# Fitting a minibinder to a Pseudomonas antitoxin

A valine near the end of the target's chain offered a binder two holds at once: a branched hydrophobic side chain and a backbone open to hydrogen bonding. That target was an MbcA/ParS/Xre family antitoxin from Pseudomonas aeruginosa, and its partner was a 76-residue minibinder. All structures and outcomes here were computed, and none was confirmed by experiment.

Target sequence: MSDLKQIKIIHELIQILGLPSEASEALEFSLWLFGNNVDATLRWLQEPARGLGHKKPVDLLMTEEGRKQVILLINRIEYGVGL

Starting binder: SDFLEELREFARKYKRLVLNNIYSMPGGSAEAIVDAIVDEVEEEEGVKLSSSSRARMREIARAYLEHVLKVMEDLF

Here is the predicted structure of the unmutated complex.
């Protein structure tokens, strides 16, 4: 995915989900996890996640601490799917 | 020859391919996802597997898929 297309998608996700602009990095990691599948990413962001204490990623992305939690989970998943 | 070694090599080569098939097949059966994975490997490598080689690759792909789905439980 080109950098310009990804930037546009991230801005759209911020607007759709009502997120602060500081969430852009966590959204970049989210897209990376889902292989740039925007629909899968958007669905995941809006549903409670077991690895986030059953909180929604979109709710966590509202705060600096929550954004760090989301990025940490994504990295654990990416590492764990490797053998 | 060693199944675990084949599994690690498969994961190294096809991690993204496996993840993409999971994401594109919500509600798909494990067997349907495994078949899609092997079909895409054949396309990517430009080969047609013998029946025995395909059966072996299906075993490896299924084992990796089960591992990935277990790791991904925390996402959901």
């Amino acid at each position: 995915m080109s950098d310009l297309k990804q930037i546009k998608i991230i801005h759209e996700l911020i607007q759709i989900l009502g997120l602060p602009s500081e969430a852009s990095e966590a959204l970049e990691f989210s897209l990376w996890l889902f292989g740039n599948n925007v629909d899968a990413t958007l669905r995941w962001l809006q549903e409670p996640a077991r690895g986030l204490g059953h909180k929604k990623p979109v709710d966590l992305l509202m705060t600096e601490e929550g954004r760090k939690q989301v990025i940490l989970l994504i990295n654990r998943i990416e590492y764990g799917v490797g053998l | 020859s060693d199944f675990l070694e084949e599994l690690r090599e498969f994961a190294r080569k096809y991690k993204r391919l496996v993840l993409n098939n999971i994401y594109s097949m919500p509600g798909g059966s494990a067997e349907a996802i495994v078949d899609a994975i092997v079909d895409e490997v054949e396309e990517e490598e430009g080969v047609k597997l013998s029946s025995s080689s395909r059966a072996r690759m299906r075993e490896i792909a299924r084992a990796y898929l089960e591992h990935v789905l277990k790791v991904m439980e925390d996402l959901f």

Initially, the binder's Lys15, Tyr64, His67, Val68 and Val71 surrounded that valine, target Val81. Binder Lys15 and Arg16 formed salt bridges with target Glu78, while binder Tyr23, Leu75 and Phe76 covered a hydrophobic patch comprising the target's Leu33, Phe34 and Trp44. Every substitution was made in the binder, and each variant was compared with the reference, the best design up to that point.

## Around target Val81 and Phe34

The variant combining Val68→Trp and Val71→His was predicted to associate far less readily than the starting reference. Both valines had rested against target Val81, with Val71 also reaching target Ile77 and Gly80. Larger rings may have crowded this spot, but the variant could not be placed reliably on the target.

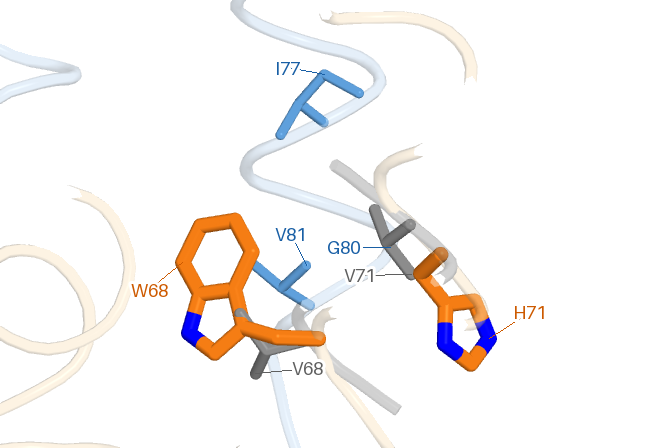
Val68→Trp and Val71→His beside target Ile77, Gly80 and Val81, with old side chains gray, new ones orange and target residues blue. Only one of the repeated predictions is pictured each time, with dashes for its possible hydrogen bonds; the text follows the consensus of the predictions, so the two can differ.

When the binder carried Tyr23→Glu and Val68→Leu, its predicted affinity fell sharply. The tyrosine had covered target Leu33 and Phe34 and hydrogen-bonded to the Leu33 backbone, while the valine had touched target Val81. No trustworthy complex emerged, leaving it unclear which change did the harm.

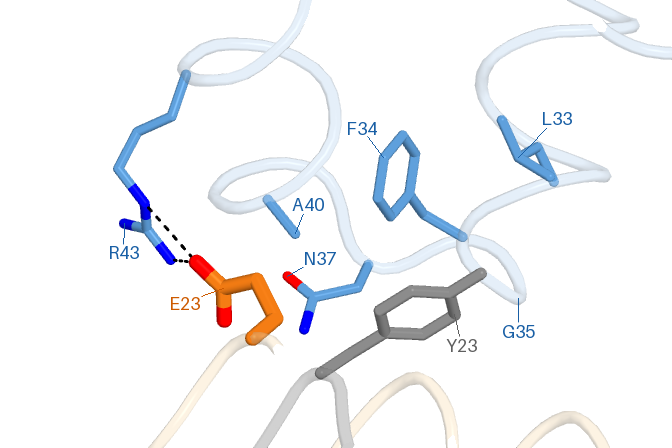
Tyr23→Glu near target Leu33, Phe34, Ala40 and Arg43.

Tyr23→Trp with Phe76→Tyr was expected to leave binding about as tight, so the reference stayed. Tryptophan kept the hydrogen bond to target Leu33 and the packing against Phe34. Binder residue 76 traded contact with target Trp44 for a backbone hydrogen bond to target Arg50, perhaps an even exchange.

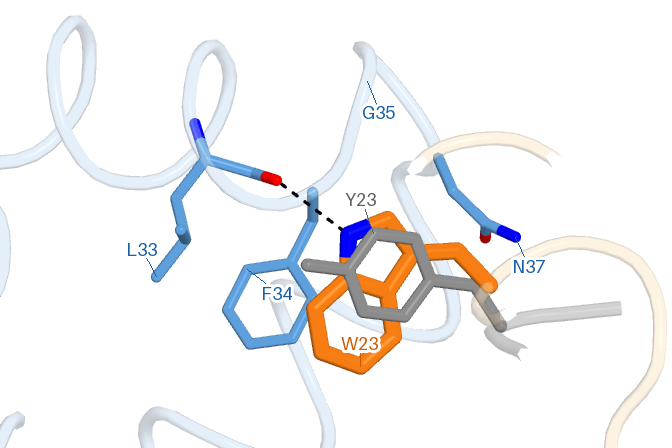
Tyr23→Trp beside target Leu33 and Phe34.

Once Ala11→Met and Val71→Ala were in the sequence, computed affinity was far lower. Methionine still touched target Leu83, but the binder's Leu7, Tyr64 and His67 no longer did, suggesting that the longer side chain displaced them. The smaller Ala71 also fell short of target Ile77, so either substitution could have been responsible.

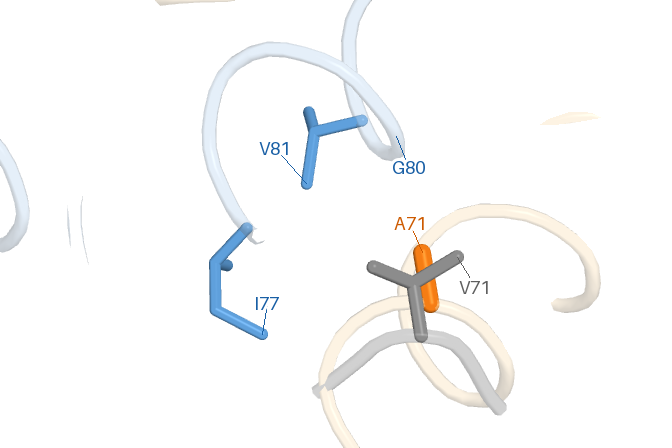
Val71→Ala with target Ile77, Gly80 and Val81.

## The binder's tail and first helix

The Asn20→Gly and Leu75→Tyr variant was predicted to associate more readily, and it became the reference. Asparagine had only grazed target Gly35, whereas the glycine backbone hydrogen-bonded to target Asn37. Tyr75 gave up leucine's contacts with target Leu33 and Trp44, kept Ile77, and bonded backbone to backbone with target Gly51.

Binder Leu19 also settled onto target Leu33 and Phe34, although binder Tyr23 let go of Leu33. Removing a side chain may have let the first helix sit closer, but the two substitutions were never tested apart.

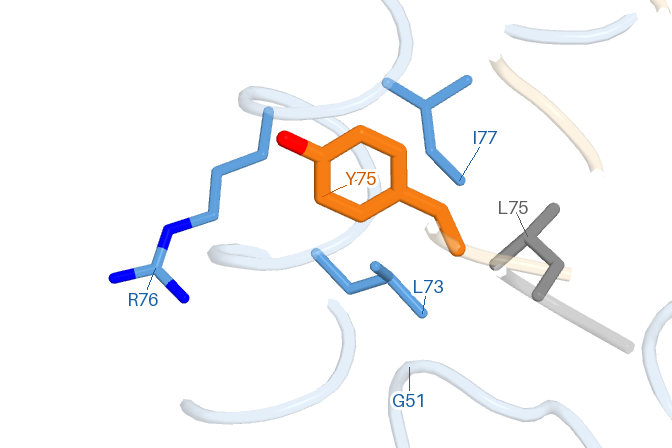
Leu75→Tyr near target Gly51, Leu73, Arg76 and Ile77, with the old binder laid onto the new pose.

With Lys15→Gly and Tyr75→Trp, modelled affinity dropped steeply. Glycine lost lysine's salt bridge to target Glu78 and its packing against target Val81. Tryptophan kept the backbone bond to target Gly51 but lay against target Leu73 and Arg76 instead of Ile77. Losing the charge pair was a plausible cost, though the shifted ring may also have mattered.

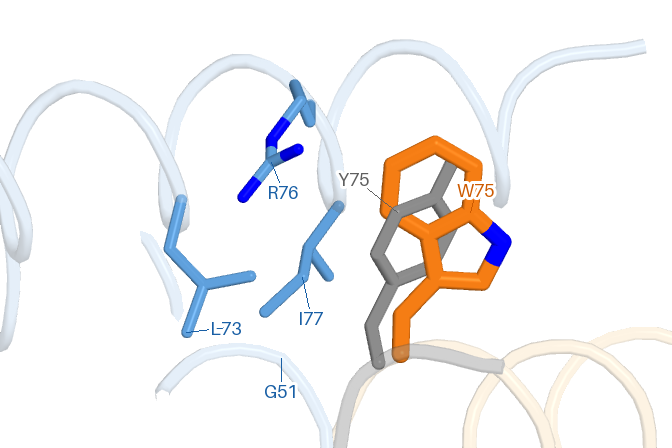
Tyr75→Trp among target Gly51, Leu73, Arg76 and Ile77.

Ala11→Ile with Lys15→Tyr was expected to leave the binder holding far less tightly. Tyrosine still lay against target Glu78 and Val81, but offered a neutral hydrogen bond in place of the salt bridge. Residue 11 of the binder moved from target Leu83 to Gly82, and binder Leu7 and Tyr64 lost Leu83 too. As with methionine, extra bulk there seemed to disturb the neighbors.

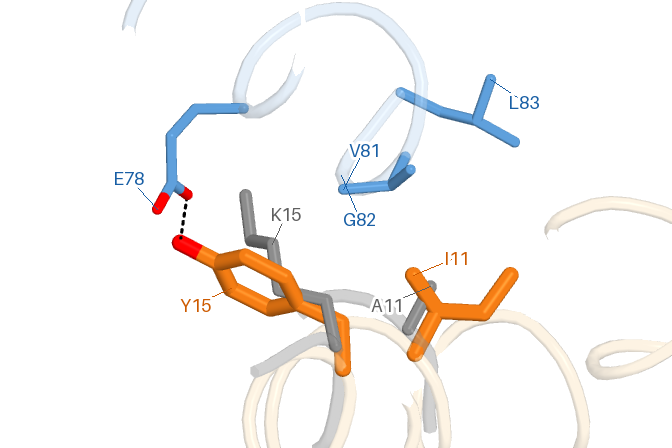
Ala11→Ile and Lys15→Tyr beside target Glu78, Val81, Gly82 and Leu83.

After Leu7→Val and Asn21→Thr, predicted affinity was higher, and both were carried forward. The shorter valine merely brushed target Leu83, where leucine had packed, and threonine stayed as marginal to target Asn37 as asparagine had been. The benefit may have been indirect: binder His67 gained a hydrogen bond to the target's Gly82 backbone, and binder Phe76 reached target Phe34.

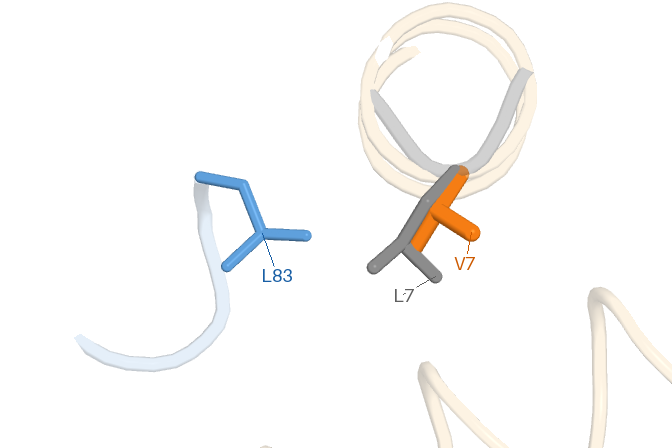
Leu7→Val next to target Leu83.

The variant with Lys15→Arg and Glu73→Gln was modelled as associating about as readily as the reference, and it was not kept. Arginine preserved the salt bridge to target Glu78 and added a bond to its backbone. Binder residue 73 held target Arg50 through its own backbone, which glutamine could do just as glutamate had.

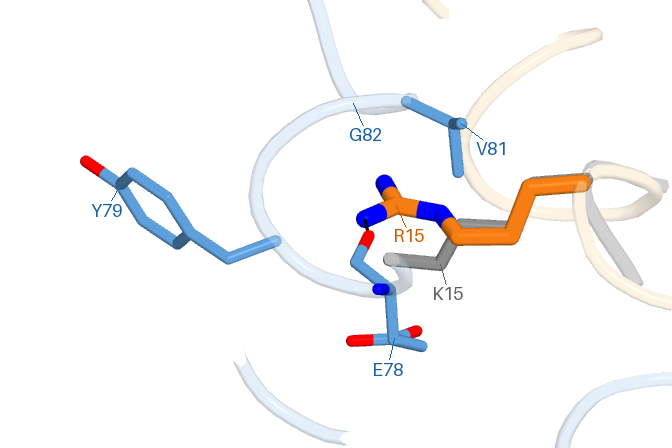
Lys15→Arg beside target Glu78 and Val81.

## The patch around target Phe34 and Trp44

When the binder carried Gly20→Tyr and Phe76→Val, its computed affinity fell. Tyrosine packed against target Phe34 and Asn37 but lacked glycine's backbone hydrogen bond. Phenylalanine had nestled among target Phe34, Trp44 and Ile77, whereas valine only skimmed target Ala49 and Arg50. The new packing apparently did not repay those losses.

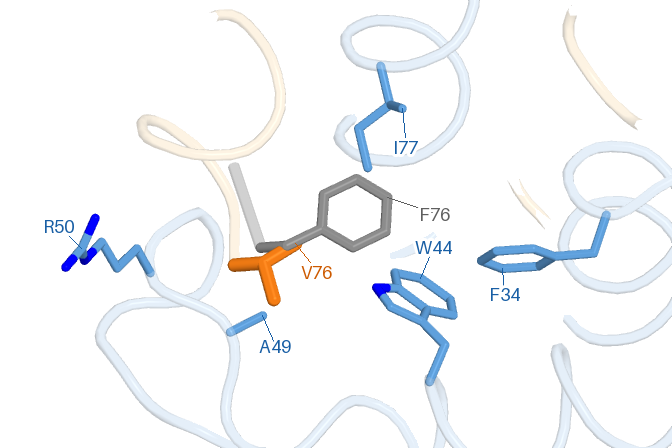
Phe76→Val with target Phe34, Trp44, Ala49, Arg50 and Ile77.

Tyr23→Glu with Met57→Ala was predicted to tighten binding, and this variant became the reference. By now the tyrosine lay against target Phe34, Ala40, Arg43 and Trp44 and hydrogen-bonded to target Glu47. Glutamate lost that bond but kept most of the packing and a backbone bond to Arg43, while binder Leu19 gained target Ile77. Binder residue 57 had no lasting target contact in either form.

A negative charge may have suited nearby target Arg43, though no salt bridge appeared and Ala57 could have acted indirectly. The same glutamate had fared badly alongside Val68→Leu, which suggested that the leucine or the earlier surroundings had been the trouble.

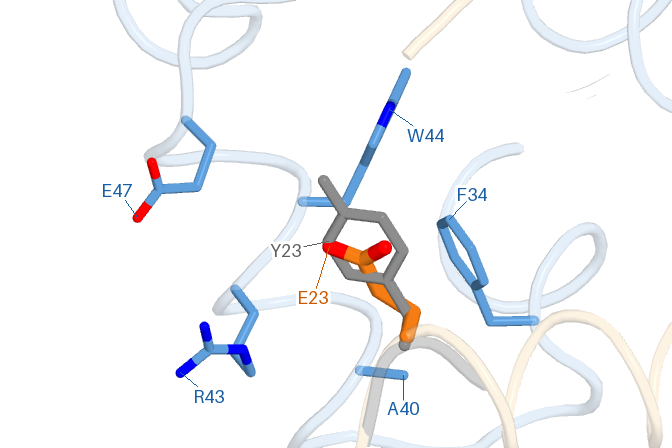
Tyr23→Glu among target Phe34, Ala40, Arg43, Trp44 and Glu47.

## Between target Leu33 and Leu83

Once Ala11→Glu and Arg16→Gln were in place, expected affinity was far lower, and the binder's position became uncertain. Alanine had touched target Leu83, and arginine had lain across target Trp32 and Leu33 while pairing with Glu78. Putting a charge beside a leucine and removing a salt bridge could both have hurt.

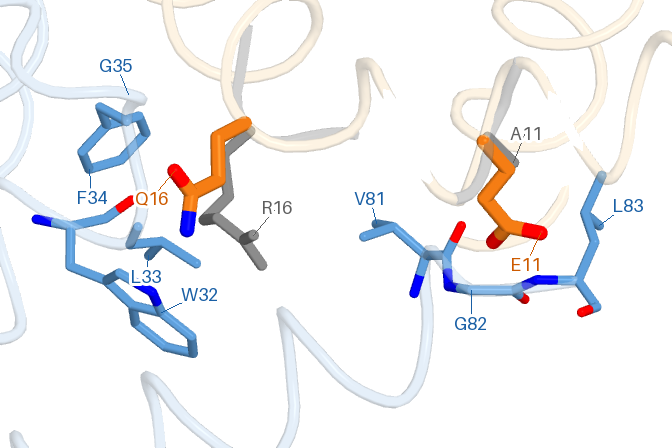
Ala11→Glu and Arg16→Gln near target Trp32, Leu33 and Leu83, with the variant laid onto the earlier design's pose.

The Leu19→Ile and Tyr64→Phe variant was predicted to associate far less readily. Leucine had bridged target Leu33, Phe34, Ile77 and Val81, and tyrosine had hydrogen-bonded to the Val81 backbone. Both swaps looked conservative, yet one moved a branch point and the other removed a hydroxyl. Without a dependable structure, these remained possible causes only.

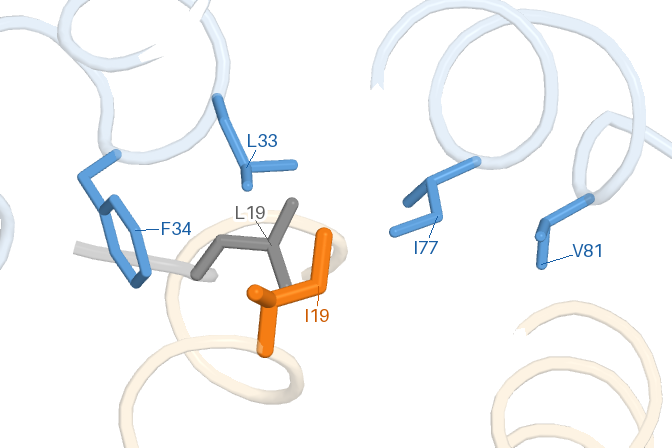
Leu19→Ile amid target Leu33, Phe34, Ile77 and Val81.

With Gly20→Asn and His67→Gln, modelled affinity plunged, and no convincing arrangement was found. Glycine had bonded to target Asn37, while histidine had bonded to the target's Gly80 backbone and rested on Val81 and Leu83. Asparagine had been tolerated in the starting binder, so the lost ring was the likelier problem, though this was unproven.

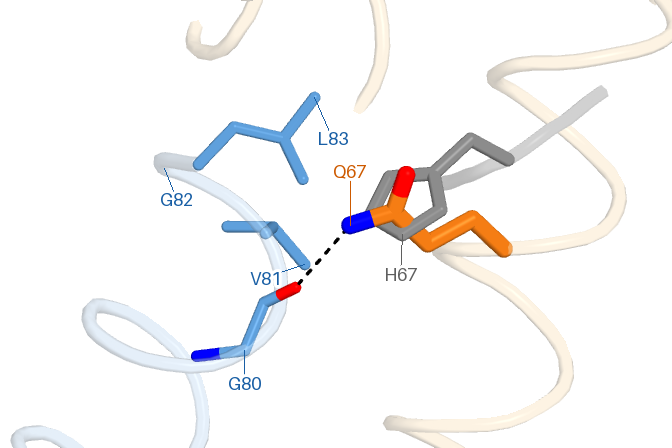
His67→Gln beside target Gly80, Val81, Gly82 and Leu83.

Leu19→Ile with Glu23→Trp was expected to leave the binder holding much less tightly. Isoleucine kept target Phe34 and Val81 but missed Leu33 and Ile77, suggesting a poorer fit than leucine's. Tryptophan spread onto target Arg43 and Glu47, but its backbone no longer bonded to Arg43. Binder Tyr75 also lost a backbone bond to target Arg50.

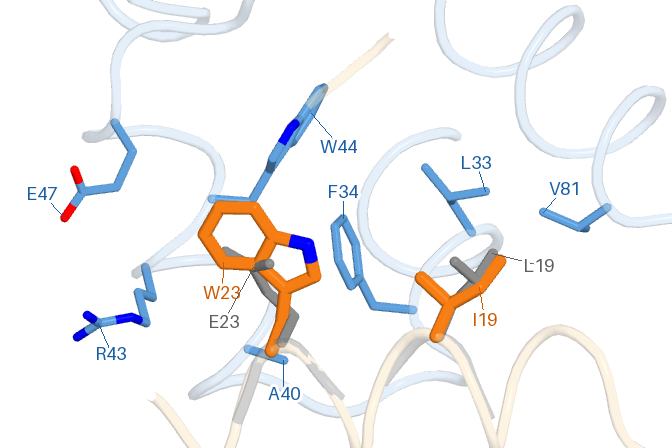
Leu19→Ile and Glu23→Trp among target Leu33, Phe34, Arg43, Trp44 and Val81.

Once Leu19→Val and His67→Asn were in the sequence, computed affinity was far lower. Both side chains were smaller, perhaps too small to reproduce leucine's span from target Leu33 to Val81 or histidine's hold on target Gly80, Val81 and Leu83. The modelled complex was too uncertain to show new contacts.

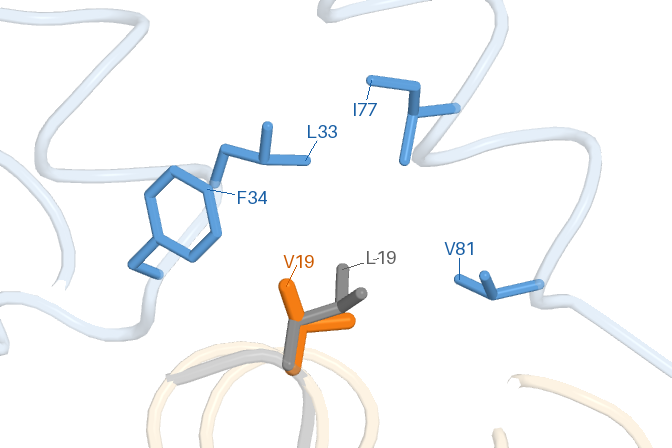
Leu19→Val near target Leu33, Phe34, Ile77 and Val81, with the variant laid onto the earlier design's pose.

## Along the binder's third helix

The Val71→Leu and Glu73→Trp variant was predicted to associate far less readily. Leucine touched target Gly80 and Val81 as valine had, and tryptophan kept the backbone bond to target Arg50, so the direct contacts did not explain the drop. Added bulk may have shifted the binder, since its Leu19 lost target Ile77 and its Tyr75 lost backbone bonds to target Arg50 and Gly51.

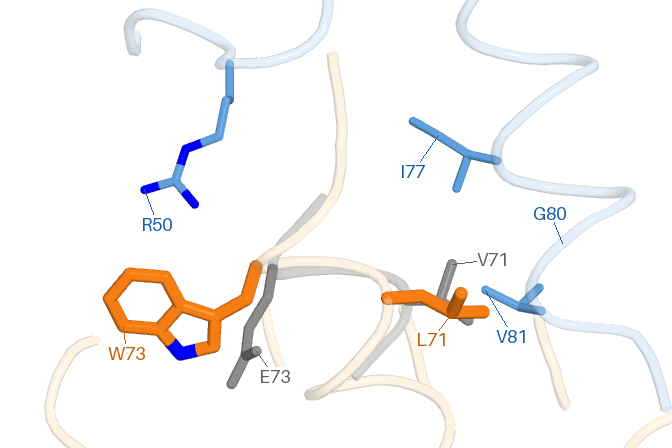
Val71→Leu and Glu73→Trp beside target Arg50, Ile77, Gly80 and Val81.

When the binder carried Glu23→Phe and Tyr64→Gly, its modelled affinity fell sharply. Phenylalanine covered the same target residues as glutamate but lost the backbone bond to target Arg43. Glycine gave up tyrosine's whole hold on target Val81 and Leu83. The resulting gap may have loosened its surroundings, as binder Ala11 left target Leu83 and binder Leu19 left target Ile77 and Val81.

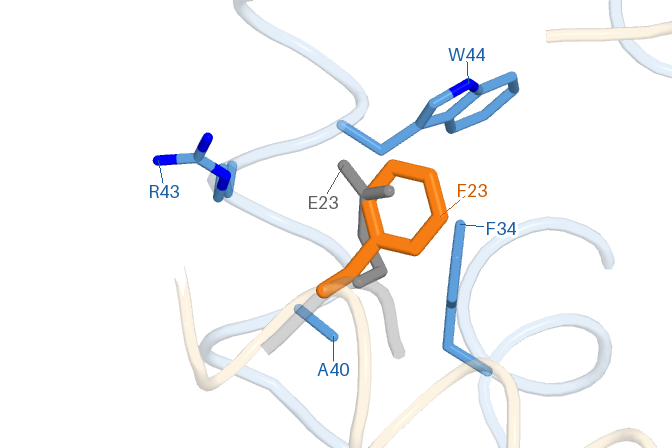
Glu23→Phe among target Phe34, Ala40, Arg43 and Trp44.

## What the target wants from a binder

The best design carried Leu7→Val, Asn20→Gly, Asn21→Thr, Tyr23→Glu, Met57→Ala and Leu75→Tyr. It was predicted to bind far better than the starting binder, with a confidently modelled interface.

Final binder: SDFLEEVREFARKYKRLVLGTIESMPGGSAEAIVDAIVDEVEEEEGVKLSSSSRARAREIARAYLEHVLKVMEDYF

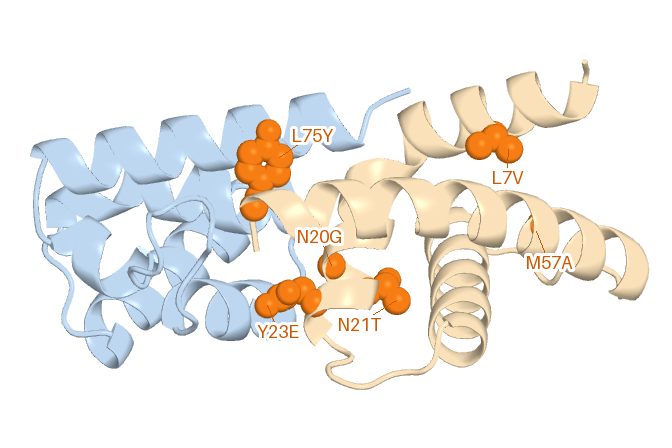
The final complex, with the target pale blue, the binder pale orange and side chains that differ from the start as orange spheres.

Because substitutions came in pairs, the preferences of single positions remained inferences. The predictions favored a snug collar around target Val81, made of compact valines at binder positions 68 and 71, plus binder Tyr64 and His67, whose rings both packed and hydrogen-bonded to the target's backbone. They also favored a small Ala11 beside target Leu83, positive charges at binder positions 15 and 16 facing target Glu78, and binder Leu19 spanning target Leu33 to Val81.

Toward target Phe34 and Trp44, the favored binder had glycine at 20, glutamate at 23 and an aromatic ring at 76, with its Tyr75 backbone fastened to target Arg50 and Gly51. The predictions argued against enlarging binder positions 11, 68 or 71, reshaping Leu19, removing either positive charge, or replacing the polar rings at 64 and 67.